Engineer: How does an antibody grip a surface that mixes exposed hydrophobic side chains with acids, amides and bare loop backbone? That is the problem posed by this site on a DUF7793 domain-containing protein from Mesonia.

The target sequence is: MINYIRTDYAEIYLENGILFFNYFNIPNFDLKAAKKIVDDRISLQKEKAYPILCDMSAINYPDIEARKYLAFEGSLLIKAVAYIVAMDIPNHLLDFFIEVNPPRVPTKIFYQREKAIEYLQHYK

The starting Fv, with each chain numbered sequentially, is: VH: EVQLQQSGAELVRPGALVKLSCKASGFTLIDYQMHWVKQRPEQGLEWIGRIIPALEFEIYDPKFQGKASITADTSSNTAYLQLSSLTSEDTAVYYCARSYTGSGSSGMAYWGQGTSVTVSS VL: DIQMTQSPASLSVSVGETVTITCRASENINGYLAWYQQKQGKSPQLLVYAASNLLDGVPSRFSGSGSGTQYSLKINSLQSEDFGNYYCQHSYSINKYTFGGGTKLEIK

Co-folded model of the target and the binder:
């Protein structure tokens, strides 16, 4: 039995007490997309907080209304976050995920998925 | 007032390792980003990399990957640049600089006085 | 890699004149551009960030403009303290803060 959601926007699943969140390329990353993404994550979590591995390597820059929504509603039910980034992502994307996930929760950035998973084990 | 005090001049031999320091005062290092910049004699500026202490995350220009190591000690409010396997190409002045805000897009607003590193045989 | 072409390489002008320094990026950098001044024997100083935002304490005779791949620093009514070297820098990618080649601004 696998808790798994895949849409045009993202792939989201629970495995071994970690929530895996993989953004896809979203050509028009607007408020509608942001609401769908958050609703899917919250629905899968069933009111339980998890450590989250968030793969940002394919993401587009969200528009301003999407960023506002993700910064507030997008941070709910999080124990800790590990972000996966490409080595050359645009700086505004780095700033975006810093803004979306303020320092109230443990947060780290990784280039390597294995190291991100190792970090998150502490927060299960 | 914001100040960045860098360590003193270094005269080192090829193949050696050097660790430069940048002591911050007037602000808390964890709230900002710290950059390192290289300037060879009578030449332009070359960005080495930065550290985001709040995220324990370092970012390097590919040209300095493996050459440079950037760290920060938030308890002493000090950033460090370590250079390894030194060659004559590493002879330069090295600056530390703080971002204007905590954002990576805000530019490098406050600069240390620079540390001269001379690599001689 | 995004290349930065800064021009002119040097400029000889008199106090009171107006100058414009330009930077061209090989790719769109979306306004992620800063301007620095460096006087001889001193550390660089930030003048403008995000293409057009003047840093607090920088005289209003300085202004930055541009978008996409083309950016300019304008200095109105030059003062004697404005002579020195000027550098642009993009910060578009997290791992590339590429400086332009510099512009030496000298007294005529």
């Amino acid at each position: 039995m696998i808790n798994y959601i895949r849409t045009d926007y993202a792939e989201i699943y629970l495995e071994n007490g970690i929530l895996f969140f993989n953004y896809f390329n979203i050509p028009n990353f607007d408020l509608k997309a942001a609401k769908k993404i958050v609703d899917d994550r919250i629905s899968l979590q069933k009111e339980k907080a998890y450590p989250i591995l968030c793969d940002m390597s394919a993401i587009n820059y969200p528009d301003i209304e999407a960023r506002k929504y993700l910064a507030f509603e997008g941070s709910l039910l999080i124990k800790a976050v590990a972000y996966i980034v490409a080595m050359d992502i645009p700086n505004h994307l780095l700033d975006f995920f810093i803004e979306v996930n303020p320092p109230r929760v443990p947060t780290k950035i990784f280039y390597q998925r294995e190291k991100a998973i190792e970090y998150l084990q502490h927060y299960k | 007032e914001v100040q960045l005090q860098q360590s003193g001049a270094e005269l080192v031999r090829p193949g050696a390792l050097v660790k430069l320091s940048c002591k911050a005062s007037g602000f808390t290092l964890i709230d900002y980003q710290m950059h390192w910049v290289k300037q060879r004699p009578e030449q332009g500026l070359e960005w080495i990399g930065r550290i985001i202490p709040a995220l324990e995350f370092e970012i390097y220009d590919p040209k300095f990957q493996g050459k440079a190591s950037i760290t920060a000690d938030t308890s002493s409010n000090t950033a460090y640049l370590q250079l390894s396997s030194l060659t004559s190409e590493d002879t330069a002045v090295y600056y530390c600089a703080r971002s204007y805000t905590g954002s990576g897009s805000s530019g490098m607003a406050y600069w240390g006085q620079g540390t001269s590193v001379t690599v001689s045989s | 890699d995004i290349q930065m072409t800064q021009s002119p390489a040097s400029l000889s002008v008199s106090v009171g004149e107006t100058v414009t320094i330009t930077c061209r990026a090989s790719e769109n950098i979306n306004g992620y551009l800063a301007w620095y001044q460096q006087k001889q024997g001193k550390s660089p100083q930030l003048l403008v960030y995000a293409a057009s935002n003047l840093l607090d304490g920088v005289p209003s005779r300085f202004s930055g403009s541009g978008s996409g791949t083309q950016y300019s620093l304008k200095i109105n009514s030059l003062q004697s303290e404005d002579f020195g070297n000027y550098y642009c820098q993009h910060s578009y990618s997290i791992n590339k803060y590429t400086f332009g080649g510099g512009t030496k601004l000298e007294i005529k």

Analyst: It has to cover the greasy parts while giving buried polar groups hydrogen-bond partners. All structures and outcomes here are computed, and none has been measured.

Engineer: What happens with heavy A54R in CDR-H2 and heavy S103Y in CDR-H3?

Analyst: The pair is predicted to stabilize the complex and becomes the best design so far. Heavy Ser103 hydrogen-bonds to target Asp95, whereas tyrosine lies across Asp95, Ile98 and Glu99 on the target helix. Heavy Arg54, like alanine, only grazes target Thr107. The broader packing plausibly helps, though neither substitution is isolated.

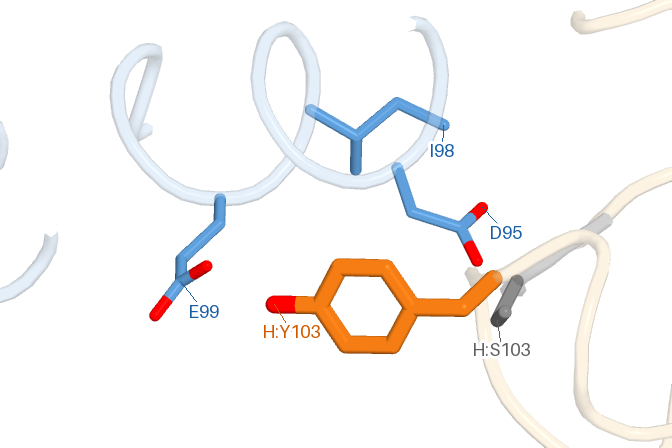
Heavy S103Y beside target Asp95, Ile98 and Glu99, with the old side chain gray, the new one orange and target residues blue. In every panel, a dashed line is a polar contact in that particular model; the discussion ignores those that don't recur across predictions.

Engineer: What about light S91N in CDR-L3?

Analyst: Predicted stability is essentially unchanged, so serine stays. Both residues bond to target Asn91 through their backbone, which probably makes the side chain secondary.

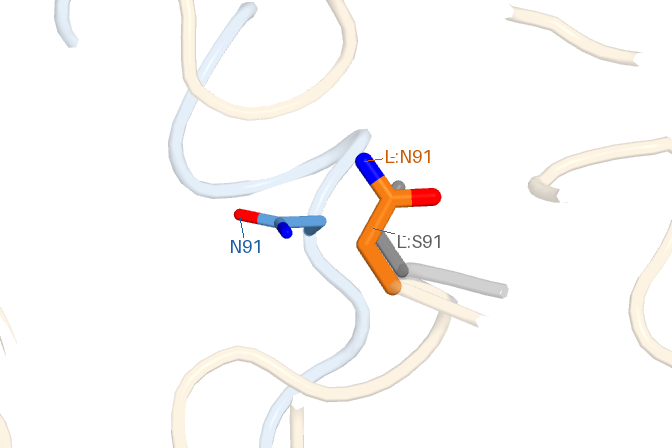
Light S91N beside target Asn91.

Engineer: And heavy Y103W?

Analyst: It is predicted to destabilize the complex, and tyrosine is kept. The larger ring meets the same target residues, Asp95, Ile98 and Glu99, so the contacts leave the loss unexplained.

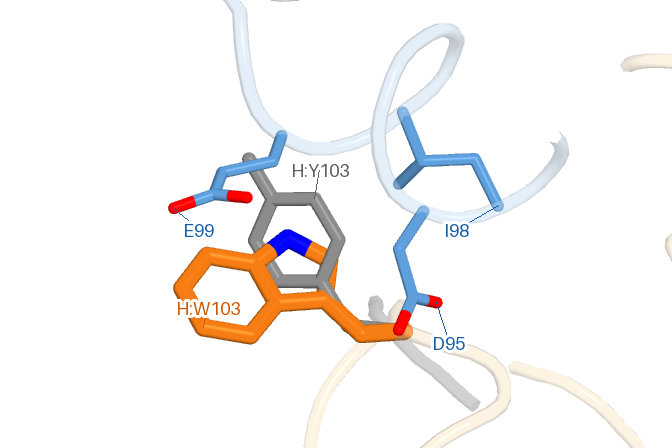
Heavy Y103W with target Asp95, Ile98 and Glu99.

Engineer: How does light S93R in CDR-L3 fare?

Analyst: This variant is predicted to stabilize the complex and is carried forward. Serine merely skims the target from Asp88 to Asn91, while arginine hydrogen-bonds to the Asp88 backbone. A long, positive donor seems suited to this acidic spot.

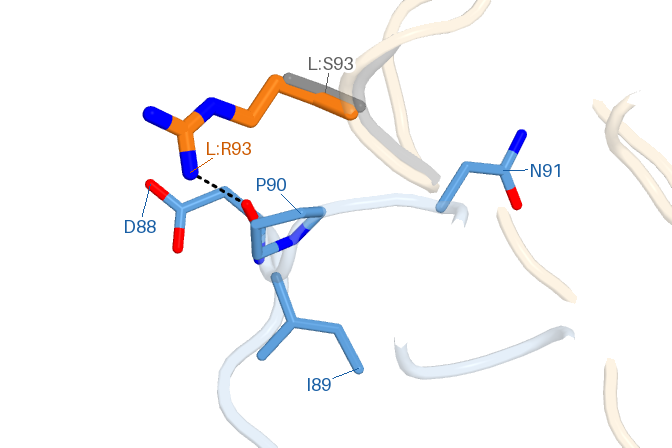
Light S93R alongside target Asp88, Ile89, Pro90 and Asn91.

Engineer: What do light Y92D and Y97T do in that loop?

Analyst: Together they are predicted to destabilize the complex severely, and both are dropped. Light Tyr92 rests on target Pro90 and His92 and pairs backbones with target Asn91, to which light Tyr97 also bonds. The variant has no reliably placed structure, so its contacts cannot be read or the blame divided.

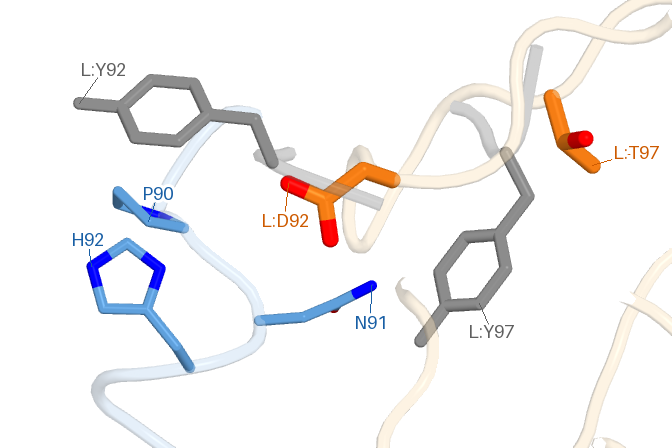
Light Y92D and Y97T with target Pro90, Asn91 and His92.

Engineer: Suppose heavy Y103K is combined with light Y32L in CDR-L1?

Analyst: The predicted complex is about as stable as the best design so far, which stands. Lysine gives up target Ile98 but forms a salt bridge with Glu99. Leucine loses most of the tyrosine's packing on target Asn91 and His92. Gains and losses may cancel.

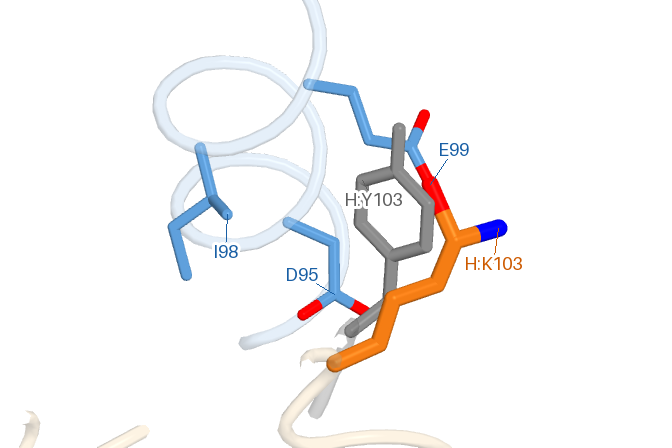
Heavy Y103K near target Asp95, Ile98 and Glu99.

Engineer: What of heavy I52S and E58Y in CDR-H2?

Analyst: They are predicted to destabilize the complex and are not kept. Serine loses the isoleucine's hold on target Leu94, and heavy Tyr103 slips off target Asp95. Heavy Tyr58 adds a backbone hydrogen bond to target Tyr111, which apparently cannot make up for the lost packing.

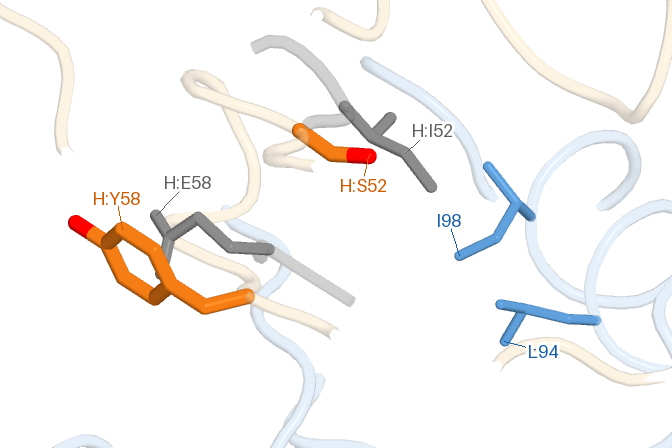
Heavy I52S and E58Y with target Leu94 and Ile98.

Engineer: And heavy Y103G with light I94L in CDR-L3?

Analyst: Strong destabilization is predicted, so neither is adopted. Glycine strips the ring from the target helix, and heavy Ser105 loses its bonds to target Asp95. Leucine keeps the isoleucine's contacts with target Met87, Ile89 and Leu94, but not Asp88 or Asn91. Either substitution could be responsible.

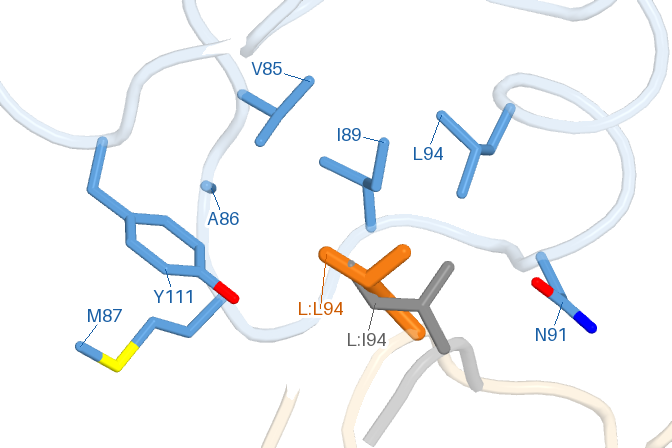
Light I94L among target Val85, Ala86, Met87, Ile89, Asn91, Leu94 and Tyr111.

Engineer: What comes of heavy R54S with heavy S105T in CDR-H3?

Analyst: Predicted stability hardly moves, and the best design so far remains. Neither residue at heavy position 54 holds the target steadily. Threonine preserves the serine's bonds to target Asp95 and adds packing on Asn91 and His92, without evident net benefit.

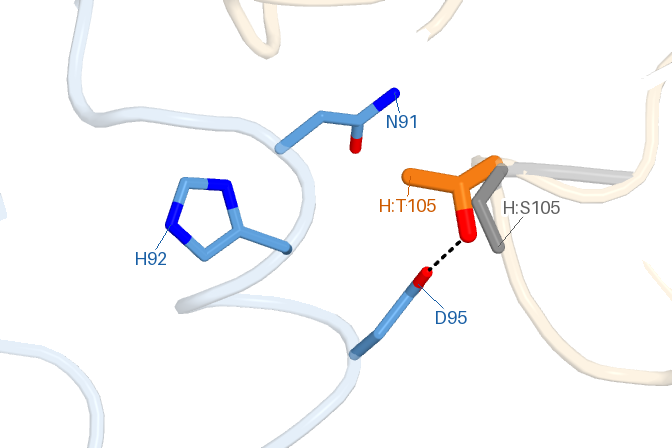
Heavy S105T beside target Asn91, His92 and Asp95.

Engineer: How about heavy L55F in CDR-H2 and G104S in CDR-H3?

Analyst: These are predicted to stabilize the complex, giving a new best design so far. Leucine here contacts only target Ile109, while phenylalanine spans Ile98, Thr107 and Ile109. Serine retains the glycine's backbone bond to target Asp95 and adds hydrogen bonds to Asn91 and Asp95, although heavy Ser105 loses one to Asp95. A ring on a hydrophobic patch and a hydroxyl between polar groups could both contribute.

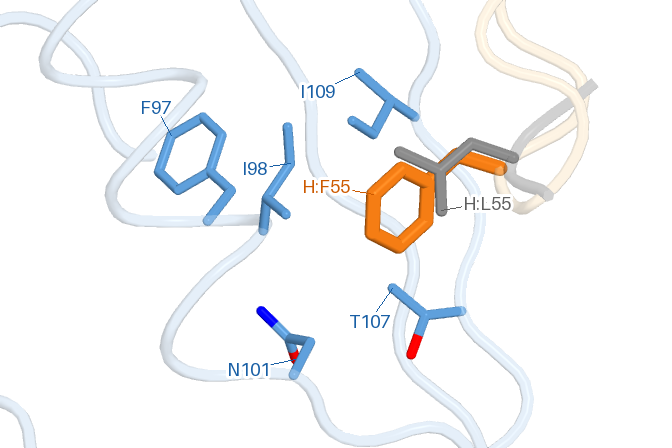
Heavy L55F with target Phe97, Ile98, Asn101, Thr107 and Ile109.

Engineer: What follows from heavy R54L and light R93K?

Analyst: The prediction shows no real change in stability, so both arginines stay. Leucine loses the bond that heavy Arg54 now makes to the target Asn101 backbone. Lysine reproduces the bonds of light Arg93 to target Asp88 and Asn91, suggesting that either long cation serves.

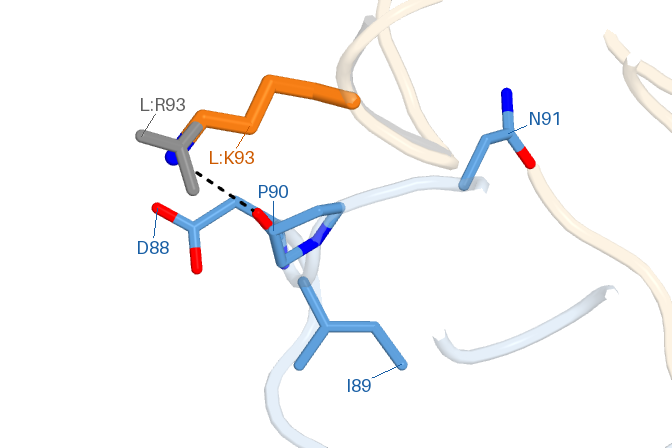
Light R93K alongside target Asp88, Ile89, Pro90 and Asn91.

Engineer: And heavy I59E in CDR-H2 with heavy Y103I?

Analyst: This variant is predicted to destabilize the complex greatly and is set aside. The antibody docks differently, with heavy Ile103 against target Asp39, Ile42 and Glu73, away from the tyrosine's usual partners. Glutamate loses the isoleucine's faint contact with target Leu94 and Tyr111. Which substitution drives the shift is unclear.

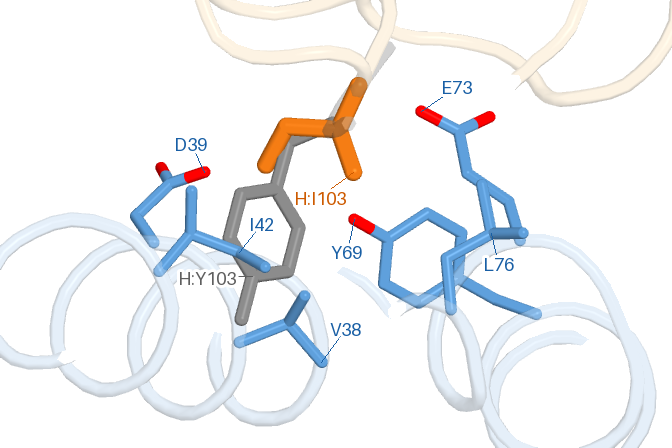
Heavy Y103I, with the old binder laid onto the new pose, near target Val38, Asp39, Ile42, Tyr69, Glu73 and Leu76.

Engineer: What if heavy F55I accompanies light S91N?

Analyst: The combination is predicted to destabilize the complex and is discarded. Isoleucine keeps target Ile109 but loses Ile98 and Thr107, while light Asn91 preserves its backbone bond. Since light S91N alone is neutral in an earlier design, the missing ring is the likelier cause.

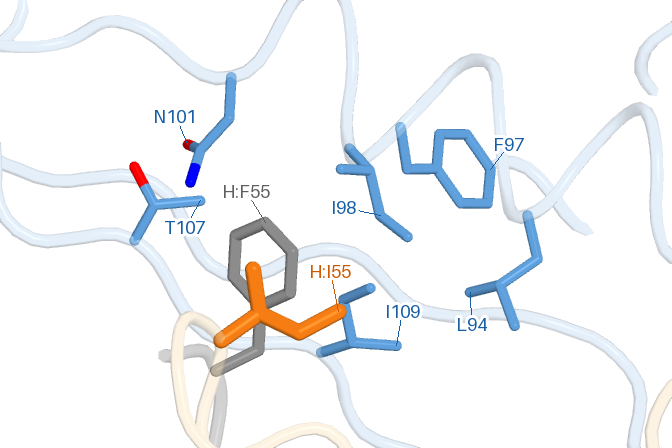
Heavy F55I with target Leu94, Phe97, Ile98, Asn101, Thr107 and Ile109.

Engineer: How do heavy F57I in CDR-H2 and light I94V fare?

Analyst: A large destabilization is predicted, and neither is retained. Heavy Ile57 still meets target Ile109 and Tyr111 but loses Val85, and light Val94 no longer reaches target Met87. Both side chains shrink, perhaps leaving hydrophobic surface poorly covered.

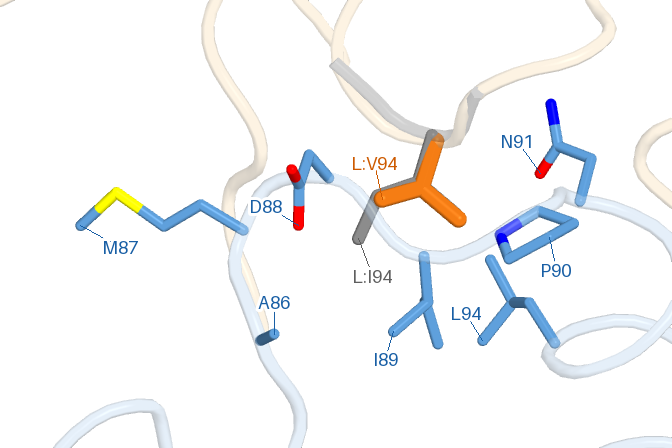
Light I94V among target Ala86, Met87, Asp88, Ile89, Pro90, Asn91 and Leu94.

Engineer: What about heavy R50G in CDR-H2 with light I94K?

Analyst: They are predicted to destabilize the complex sharply and are left out. Glycine removes the arginine's hydrogen bond to target Asn91. Lysine only brushes target Asp88, losing the isoleucine's packing and its backbone pairing with target Ile89. A charge probably suits that greasy spot poorly, but the two effects are not separated.

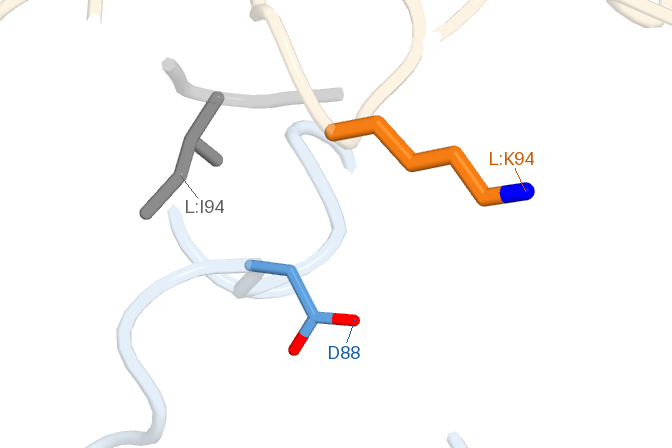
Light I94K near target Asp88, with the old binder laid onto the new pose.

Engineer: Which design is best overall?

Analyst: The one carrying heavy A54R, L55F, S103Y and G104S with light S93R. It is predicted to form a far more stable complex than the start, with a confidently modelled interface.

Its sequence is: VH: EVQLQQSGAELVRPGALVKLSCKASGFTLIDYQMHWVKQRPEQGLEWIGRIIPRFEFEIYDPKFQGKASITADTSSNTAYLQLSSLTSEDTAVYYCARSYTGYSSSGMAYWGQGTSVTVSS VL: DIQMTQSPASLSVSVGETVTITCRASENINGYLAWYQQKQGKSPQLLVYAASNLLDGVPSRFSGSGSGTQYSLKINSLQSEDFGNYYCQHSYRINKYTFGGGTKLEIK

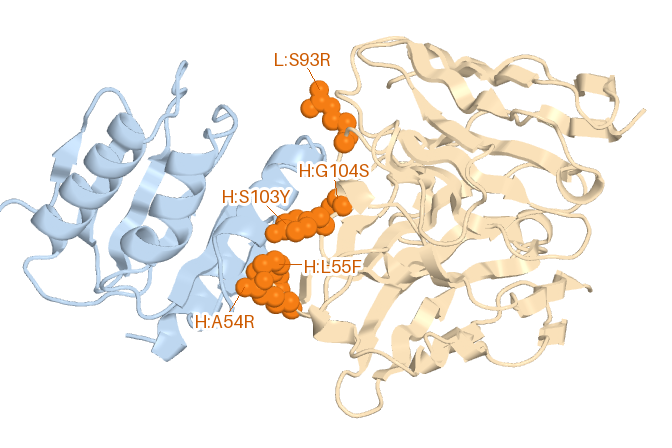
The whole final complex, with the target pale blue, the binder pale orange and side chains that differ from the start as orange spheres.

Engineer: So what does this target want from a binder?

Analyst: The predictions favor surrounding target Asn91 with hydrogen-bond partners, including heavy Arg50, heavy Ser104 and light Tyr97, and offering target Asp95 the small polar residues at heavy 104 and 105. They favor aromatic rings at heavy 55 and 57 over the patch around target Ile109, tyrosine at heavy 103 along the helix, and tyrosine at light 92 against target Pro90 and His92. Isoleucines at heavy 52 and light 94 cover target Leu94, and arginine or lysine at light 93 reaches the target Asp88 backbone. Heavy 54 and light 91 appear tolerant.

The predictions disfavor tryptophan at heavy 103, and variants that shrink the hydrophobic contacts or replace light Ile94, although those last lessons come from paired substitutions.